User: Which surface of the DUF952 domain-containing protein from Cytophagales does this nanobody cover?

Target: MIYHIATQEVWNSQLQLASYFPTEFEKEGFIHLSTEAQVAVVLQRYYKGREDLLLLTVDETKLTAQLKYEPSTGNELYPHLFGGLDKSAVVKVESIPKVE

Starting nanobody: QVQLVETGGGLVQAGGSLRLSCATSGFISSFSLRGWYRQAPGKERELVASILGESGKFYADSVKGRFTISRDNAKNTISLEMNSLKPDDTAVYYCNIQDFGESGKSNWGQGTQVTVSS

The predicted pose of the binder on its target:
């Protein structure tokens, strides 16, 4: 399983769509995802103080767009999805408490 | 209600070691973010280390290589092994569990004092 951190507003605005696109997708051309080992670091680096976040658990075997592991922060490989996130690949959506 | 109780704090000399333990009670999903925070006098509370699931570990830069977070599911405990302690590590240390469940709850312990003398 891999993971995506979404905002409630953007996720909820797309509930009726077959694929999800976070706000940054239009500019960057891919979706940032995380392995289990990477989620805690990502929360602390980019989302500290946020209270409006969701954790999406993603079955990567159900993705239709190309998934590539590419260098990002700290030259660590992160999963990048080059297309919309299939809703059928999202197996769980959970609220993230305020990132302390 | 989830209750958290920290133990293992105390006074040690610089270079020494301590092991903090956090006993948890109540229901917590196995996939939750468990962490140790600290607050020194006059400073904001800061994250020291956290663990998500079994493998998602984070360490603050100031403690990397010296501190190890672990969990024991059978005993419902979260531990912080602290080695090579420095005076700058002096703080009250707090256990936290963020249960991601449908409600997204965050739970805090009362804290345990760690004092590192030179």
């Amino acid at each position: 399983m891999i993971y995506h951190i979404a905002t409630q507003e953007v996720w909820n605005s797309q509930l009726q769509l077959a694929s999800y696109f976070p706000t940054e997708f239009e500019k960057e051309g891919f979706i940032h995802l995380s392995t289990e080992a990477q989620v805690a670091v990502v929360l602390q680096r980019y989302y500290k103080g946020r209270e409006d976040l969701l954790l999406l658990t993603v079955d990567e075997t159900k993705l239709t767009a190309q998934l590539k592991y590419e260098p990002s922060t700290g030259n660590e490989l992160y999963p990048h999805l080059f297309g919309g996130l299939d809703k059928s690949a999202v197996v769980k959506v959970e609220s993230i408490p305020k990132v302390e | 209600q989830v209750q958290l109780v920290e133990t293992g704090g105390g006074l040690v000399q610089a270079g020494g070691s301590l092991r903090l333990s956090c006993a948890t009670s109540g229901f917590i999903s196995s996939f939750s973010l468990r962490g140790w925070y600290r607050q020194a006098p006059g400073k904001e509370r800061e994250l020291v280390a956290s663990i998500l699931g079994e493998s998602g570990k984070f360490y603050a830069d100031s403690v990397k290589g010296r501190f190890t977070i672990s969990r024991d599911n059978a005993k419902n405990t979260i531990s912080l092994e602290m080695n090579s302690l420095k005076p700058d590590d002096t703080a009250v240390y707090y256990c936290n569990i963020q249960d991601f469940g449908e409600s997204g709850k965050s739970n805090w312990g009362q804290g345990t004092q760690v004092t590192v003398s030179s």

Reply: It covers a helix, neighboring strands and the C-terminal tail. Along the target helix, binder S55 hydrogen-bonds to E36, while binder L47, L52 and F58 cover V39, V41 and Q44. Binder F31 rests on target Y3, E36 and L55. In CDR3, Q98 and F100 together span target L55, E94, I96 and P97, and framework Y37 and W108 meet target E100.

Numbering is sequential along each chain, with no antibody scheme. All structures and binding outcomes here are predictions from a modeled interface, not measurements.

User: What do G53A and G56V do?

Reply: Predicted binding is greatly reduced. Both CDR2 glycines graze target E36 in the parent, with G56 also near target A37 and A40. The mutant cannot be placed reliably, perhaps because side chains here crowd the helix. The starting design remains the parent.

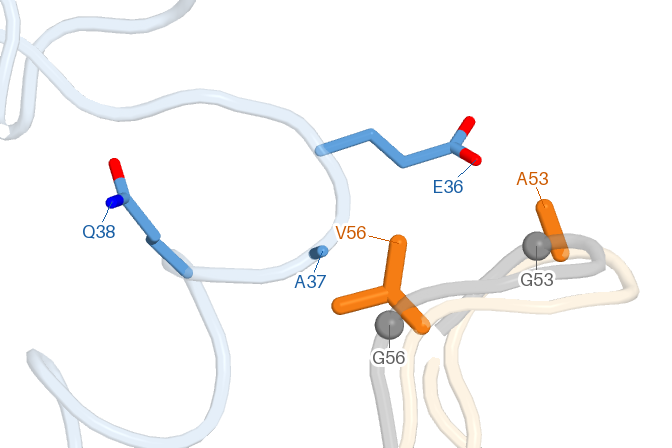
G53A and G56V are overlaid on the parent's pose near target E36, A37 and Q38, with old side chains gray, new ones orange and target residues blue. Here and below, any dashes link polar atoms that lie close in one sampled model; the description keeps to bonds found in a majority of the models.

User: How about L52N with G53R?

Reply: Computed binding drops steeply, and no dependable pose emerges. A polar amide may be a poor substitute for the leucine against hydrophobic target V39, or arginine may not fit where glycine skims target E36.

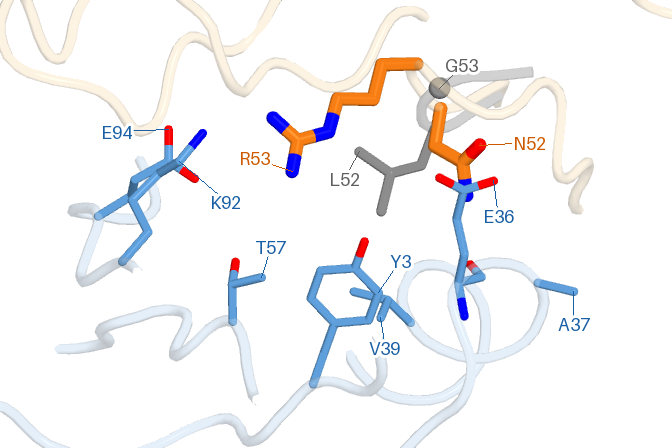
L52N and G53R are laid onto the parent's pose near target Y3, E36 and V39.

User: And G56W with E102H?

Reply: The pair is predicted to be strongly deleterious. Binder G56 lies by the target helix, and E102 in CDR3 brushes target S95. Tryptophan could be too bulky, but the mutant's placement is too uncertain to tell.

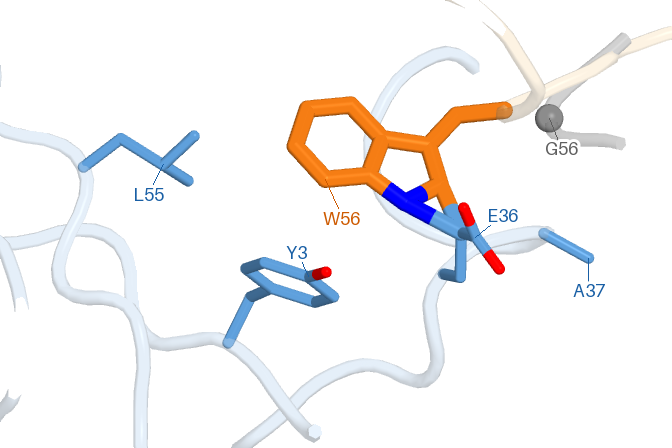
G56W appears with target Y3, E36, A37 and L55.

User: What happens with L52Y and G101Y?

Reply: They are predicted to destabilize the complex severely, leaving no trustworthy pose. Large rings replace the leucine on target V39 and a CDR3 glycine beside target E94 and S95. This mutant alone cannot show which matters.

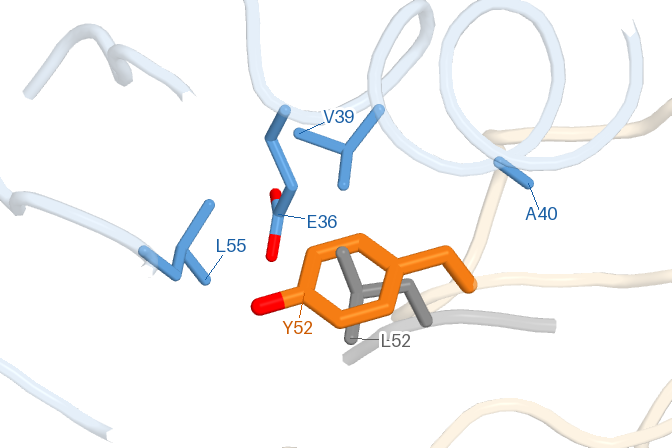
L52Y is shown among target E36, V39, A40 and L55.

User: What about G56F plus F100I?

Reply: Predicted binding falls sharply. Binder F100 lies across target L55, E94, I96 and P97, a largely nonpolar patch that isoleucine may cover less well. The glycine by the target helix also goes, and the new contacts are unresolved.

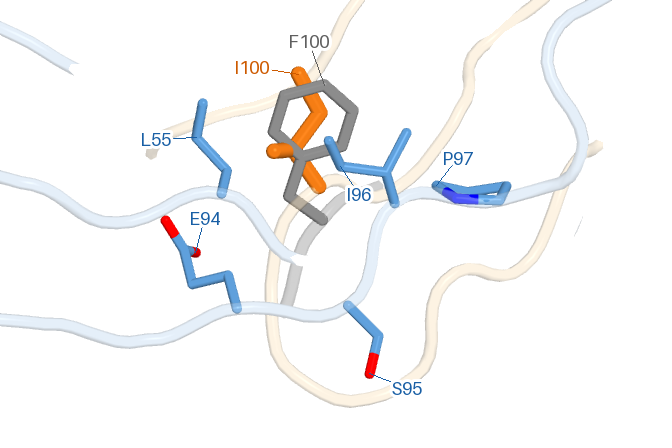
F100I is overlaid on the parent's pose beside target L55, E94, I96 and P97.

User: How do S50M and Q98Y fare?

Reply: Computed binding goes far down, with no credible placement. In the parent, S50 in CDR2 just reaches target A40, and Q98 rests on target P97. Both replacements are larger and may overfill these spaces.

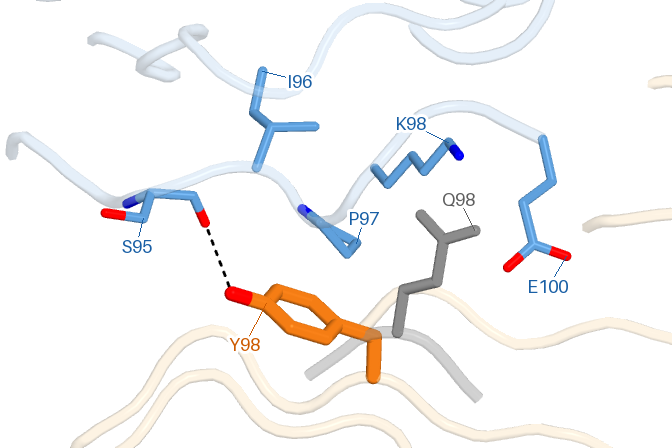
Q98Y is drawn with target I96, P97, K98 and E100.

User: And K57P with G101R?

Reply: This mutant is predicted to be highly deleterious. Binder K57 only grazes target A37 and V41, as G101 does target E94 and S95. Proline restricts a backbone and glycine frees it, so both loops may change shape, though no reliable pose confirms this.

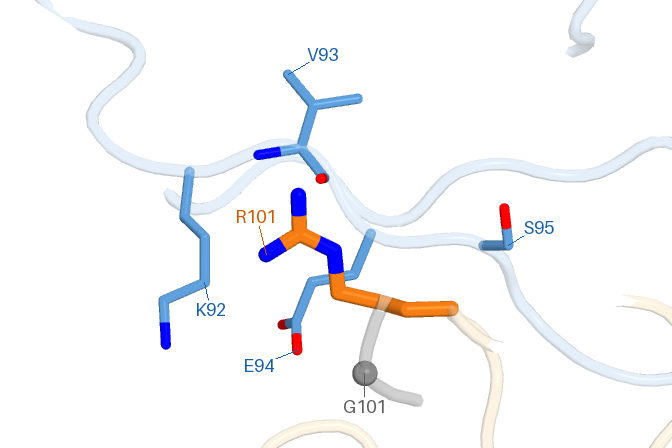
G101R is laid onto the parent's pose near target K92, E94 and S95.

User: What comes of S55G and E102N?

Reply: Predicted binding is much reduced, and the binder's position becomes uncertain. Glycine removes the hydroxyl available to bond with target E36, while asparagine removes a charge near target S95. Either loss could contribute.

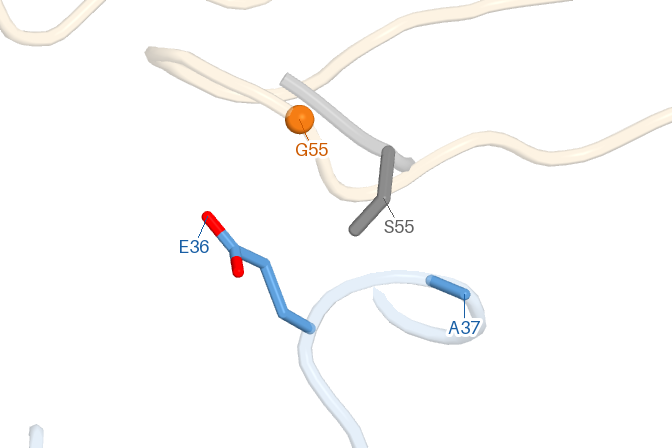
S55G appears beside target E36 and A37.

User: What about L52Y with S106N?

Reply: Predicted binding is improved, and this mutant becomes the parent. Y52 keeps leucine's contact with target V39 and extends to target Y3, E36 and L55, while binder F31 leaves Y3. Where S106 in CDR3 merely brushes target P97, N106 hydrogen-bonds to the backbone of target K98 and rests on target E100. The binder's backbone also gains hydrogen bonds, from E54 to target E36 and from G101 and E102 to target S95.

Neither mutation can take sole credit, but tyrosine's fit here points to G101Y as the likelier problem in the earlier pairing.

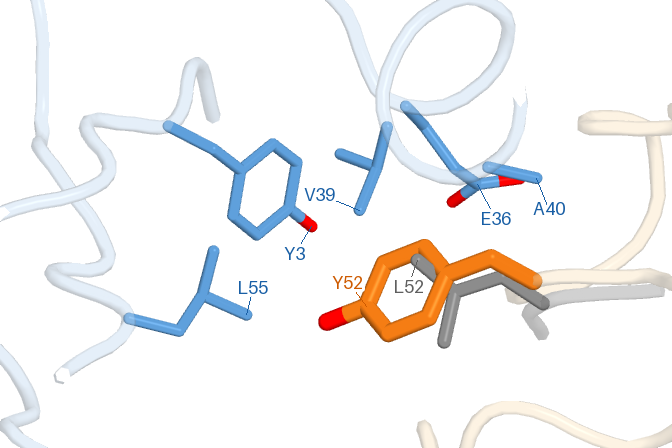
L52Y is shown with target Y3, E36, V39 and L55.

User: How do I28V and L33V compare?

Reply: Computed binding is far lower, without a dependable pose. In the parent's CDR1, I28 has no lasting target contact, while L33 sits against target A40. Valine may fall short of that alanine, or the smaller residues may support the loop poorly.

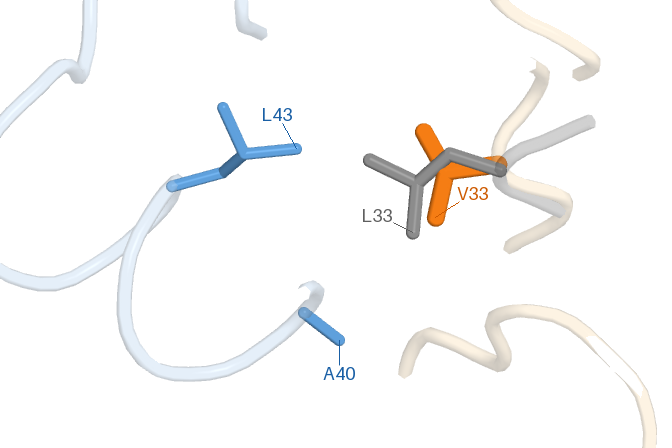
L33V is overlaid on the parent's pose near target A40 and L43.

User: And K57I with K105R?

Reply: They are predicted to be about neutral, so the parent stays. Before and after, binder positions 57 and 105 only skim target A37 and P97, respectively, which may explain the tolerance. A new backbone hydrogen bond from binder S55 to target E36 brings no clear gain.

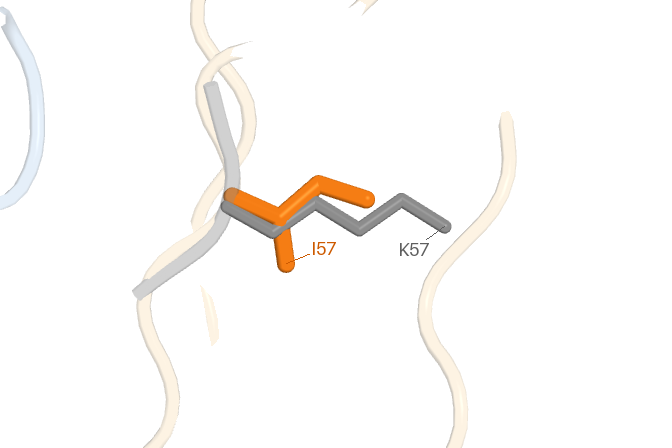
K57I is shown with no target residue close enough to draw.

User: What do Y52L and Q98L do?

Reply: They are predicted to stabilize the complex greatly, making this the parent, with N106 retained. The restored L52 touches target Y3, E36 and V39 but gives up target L55. L98 keeps glutamine's contact with target P97 and drops target E100. A nonpolar side chain plausibly suits the proline ring, although Q98L is never tested alone.

Elsewhere, binder F31 regains target Y3, binder L47 gains target A40, and binder Y37 moves from target E100 to Q44. Binder F58 leaves that glutamine, and binder E54 loses its bond to target E36.

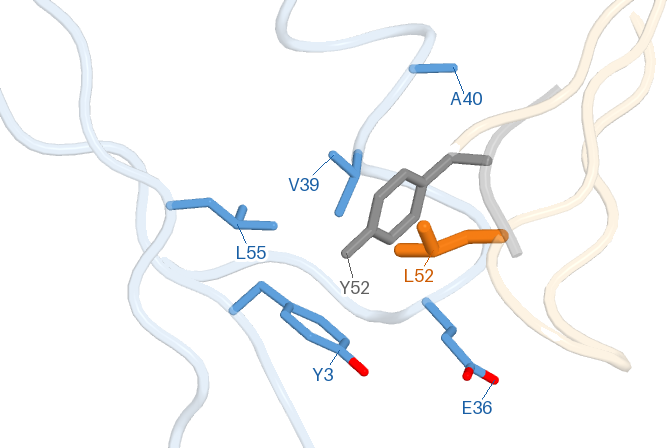
Y52L appears among target Y3, E36, V39 and L55.

User: How about K57Q and F58W?

Reply: Computed binding goes down. Q57 grazes target A37 as lysine does, W58 keeps target V41 and adds A37, and binder Y37 gains a hydrogen bond to target Q44. These contacts do not explain the decline.

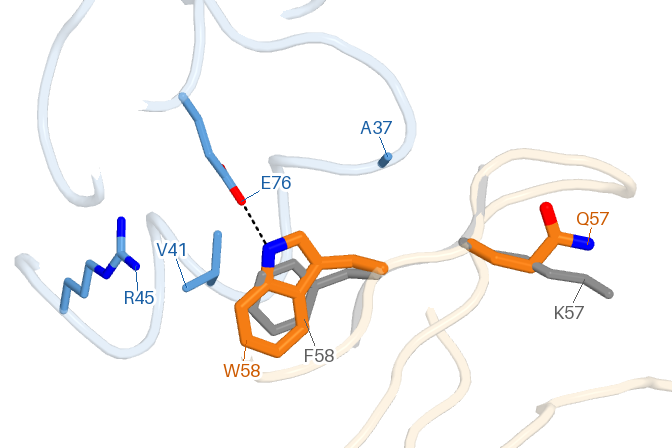
K57Q and F58W are drawn with target A37, V41, R45 and E76.

User: And G56I with F100L?

Reply: Predicted binding is heavily reduced, and the mutant has no convincing pose. Leucine stays hydrophobic but lacks the flat ring that covers target L55, E94 and I96. Branched isoleucine in place of the glycine by target E36 and A37 could equally be responsible.

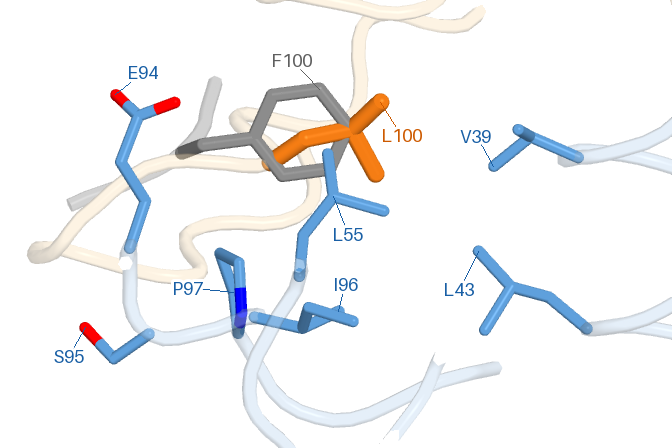
F100L is laid onto the parent's pose near target L55, E94 and I96.

User: What happens with K57Y and G104S?

Reply: The pair is predicted to be strongly deleterious. Y57 still just brushes target A37, and S104 extends glycine's light touch on target P97 to S95 and I96. Binder N106 trades packing against target E100 for P97, and binder F31 gains target L55. A shift in CDR3 is possible, but the contacts hardly account for so large a loss.

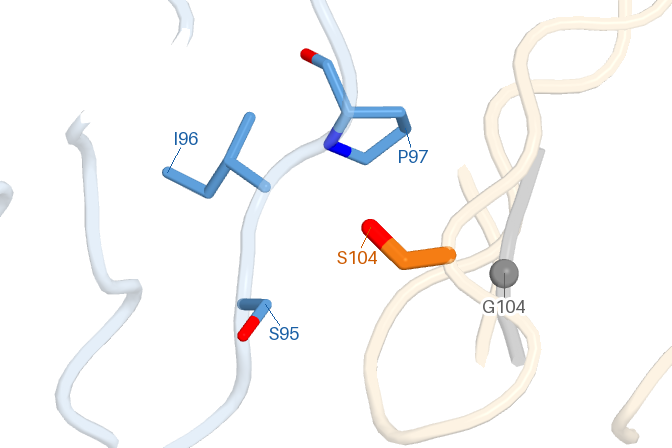
G104S appears beside target S95, I96 and P97.

User: What about G56Y plus K105V?

Reply: Computed binding plunges, and no placement is reliable. Binder K105 only skims target P97, while G56 lies by target E36 and A37. Every mutant replacing G56 behaves this way, suggesting a need for glycine, though each carries another mutation.

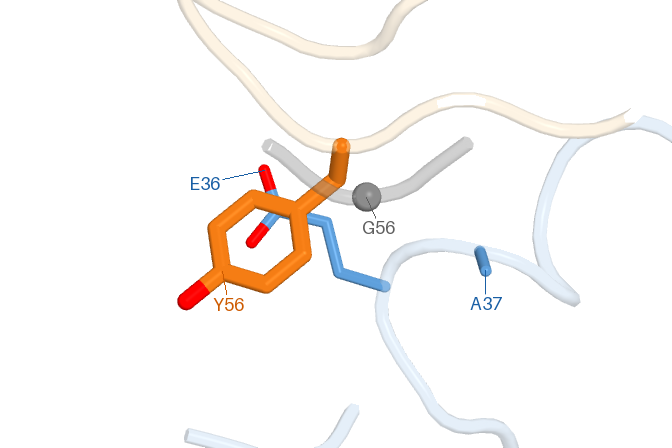
G56Y is shown beside target E36 and A37.

User: How do F31R and S55Y fare?

Reply: Predicted binding is essentially unchanged, and the parent is kept. R31 exchanges phenylalanine's packing against target Y3 for a hydrogen bond to target T57 and a salt bridge with target E94. The lost packing and the nearby positive charge of target K92 may offset those gains. Y55, like serine in this parent, only grazes target E36.

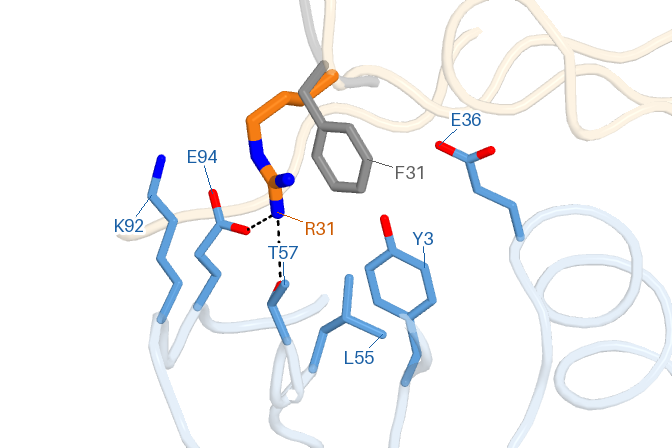
F31R is drawn with target Y3, T57, K92 and E94.

User: And D99I with N106R?

Reply: They are predicted to destabilize the complex substantially. Binder position 99 skims target P97 either way, but R106 loses asparagine's bond to the target K98 backbone and its packing against target E100. Framework Y37 and L47 lose contacts with the target helix, while binder F31 gains target E36 and L55, and binder F58 gains target Q44. Arginine may be too long for that backbone bond, though D99I could also disturb CDR3.

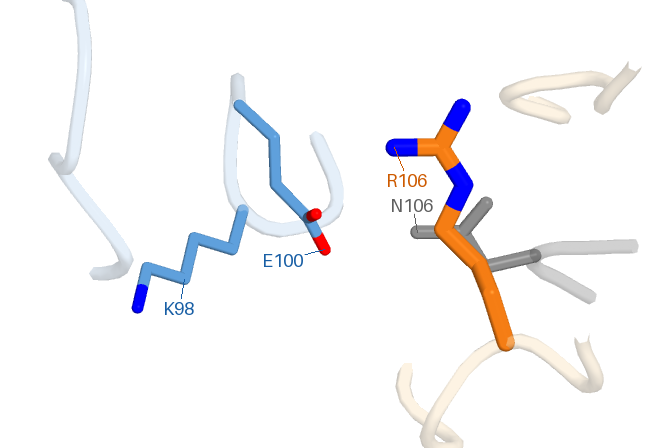
N106R appears near target K98 and E100, with the parent laid onto the mutant's pose.

User: What do G101Y and E102G do?

Reply: Predicted binding is greatly reduced, with no trustworthy pose. Both parent residues hydrogen-bond to target S95 through their backbones. Such bonds depend on loop shape, which removing one glycine and introducing another probably alters.

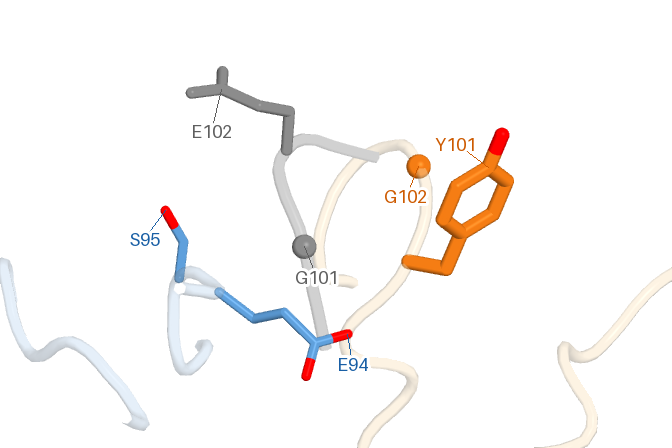
G101Y and E102G are shown beside target E94 and S95.

User: Which design comes out best, and what does this target want from a binder?

Reply: The best carries Q98L and S106N, with leucine back at 52. Its predicted binding is far better than the starting design's, and its interface is modeled with confidence.

Final nanobody: QVQLVETGGGLVQAGGSLRLSCATSGFISSFSLRGWYRQAPGKERELVASILGESGKFYADSVKGRFTISRDNAKNTISLEMNSLKPDDTAVYYCNILDFGESGKNNWGQGTQVTVSS

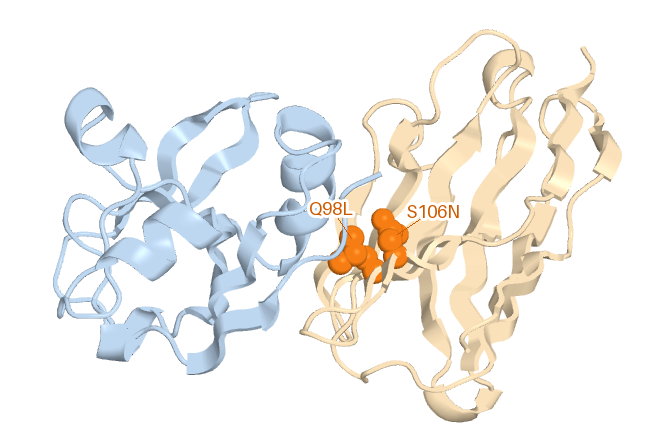
The whole final complex shows the target in pale blue and the binder in pale orange, with Q98L and S106N as orange spheres.

The predictions favor a CDR3 that follows the target's last strand and tail: nonpolar L98 on target P97, aromatic F100 over target L55, E94 and I96, and the G101 and E102 backbones bonded to target S95. The short amide of binder N106 reaches the target K98 backbone, and framework W108 hydrogen-bonds to target E100.

Along the helix, they favor hydrophobic and aromatic side chains, with binder L33, Y37, L47, L52 and F58 covering target V39, A40, V41 and Q44. Binder F31 rests on target Y3, and binder K64 forms a salt bridge with target E76.

Binder positions 31, 55, 57 and 105 tolerate some changes. The predictions argue against replacing glycines 53, 56, 101 and 104, shrinking L33 or F100, changing E102, or putting tyrosine at 98 or arginine at 106. Because the mutations all come in pairs, each of these preferences remains an inference.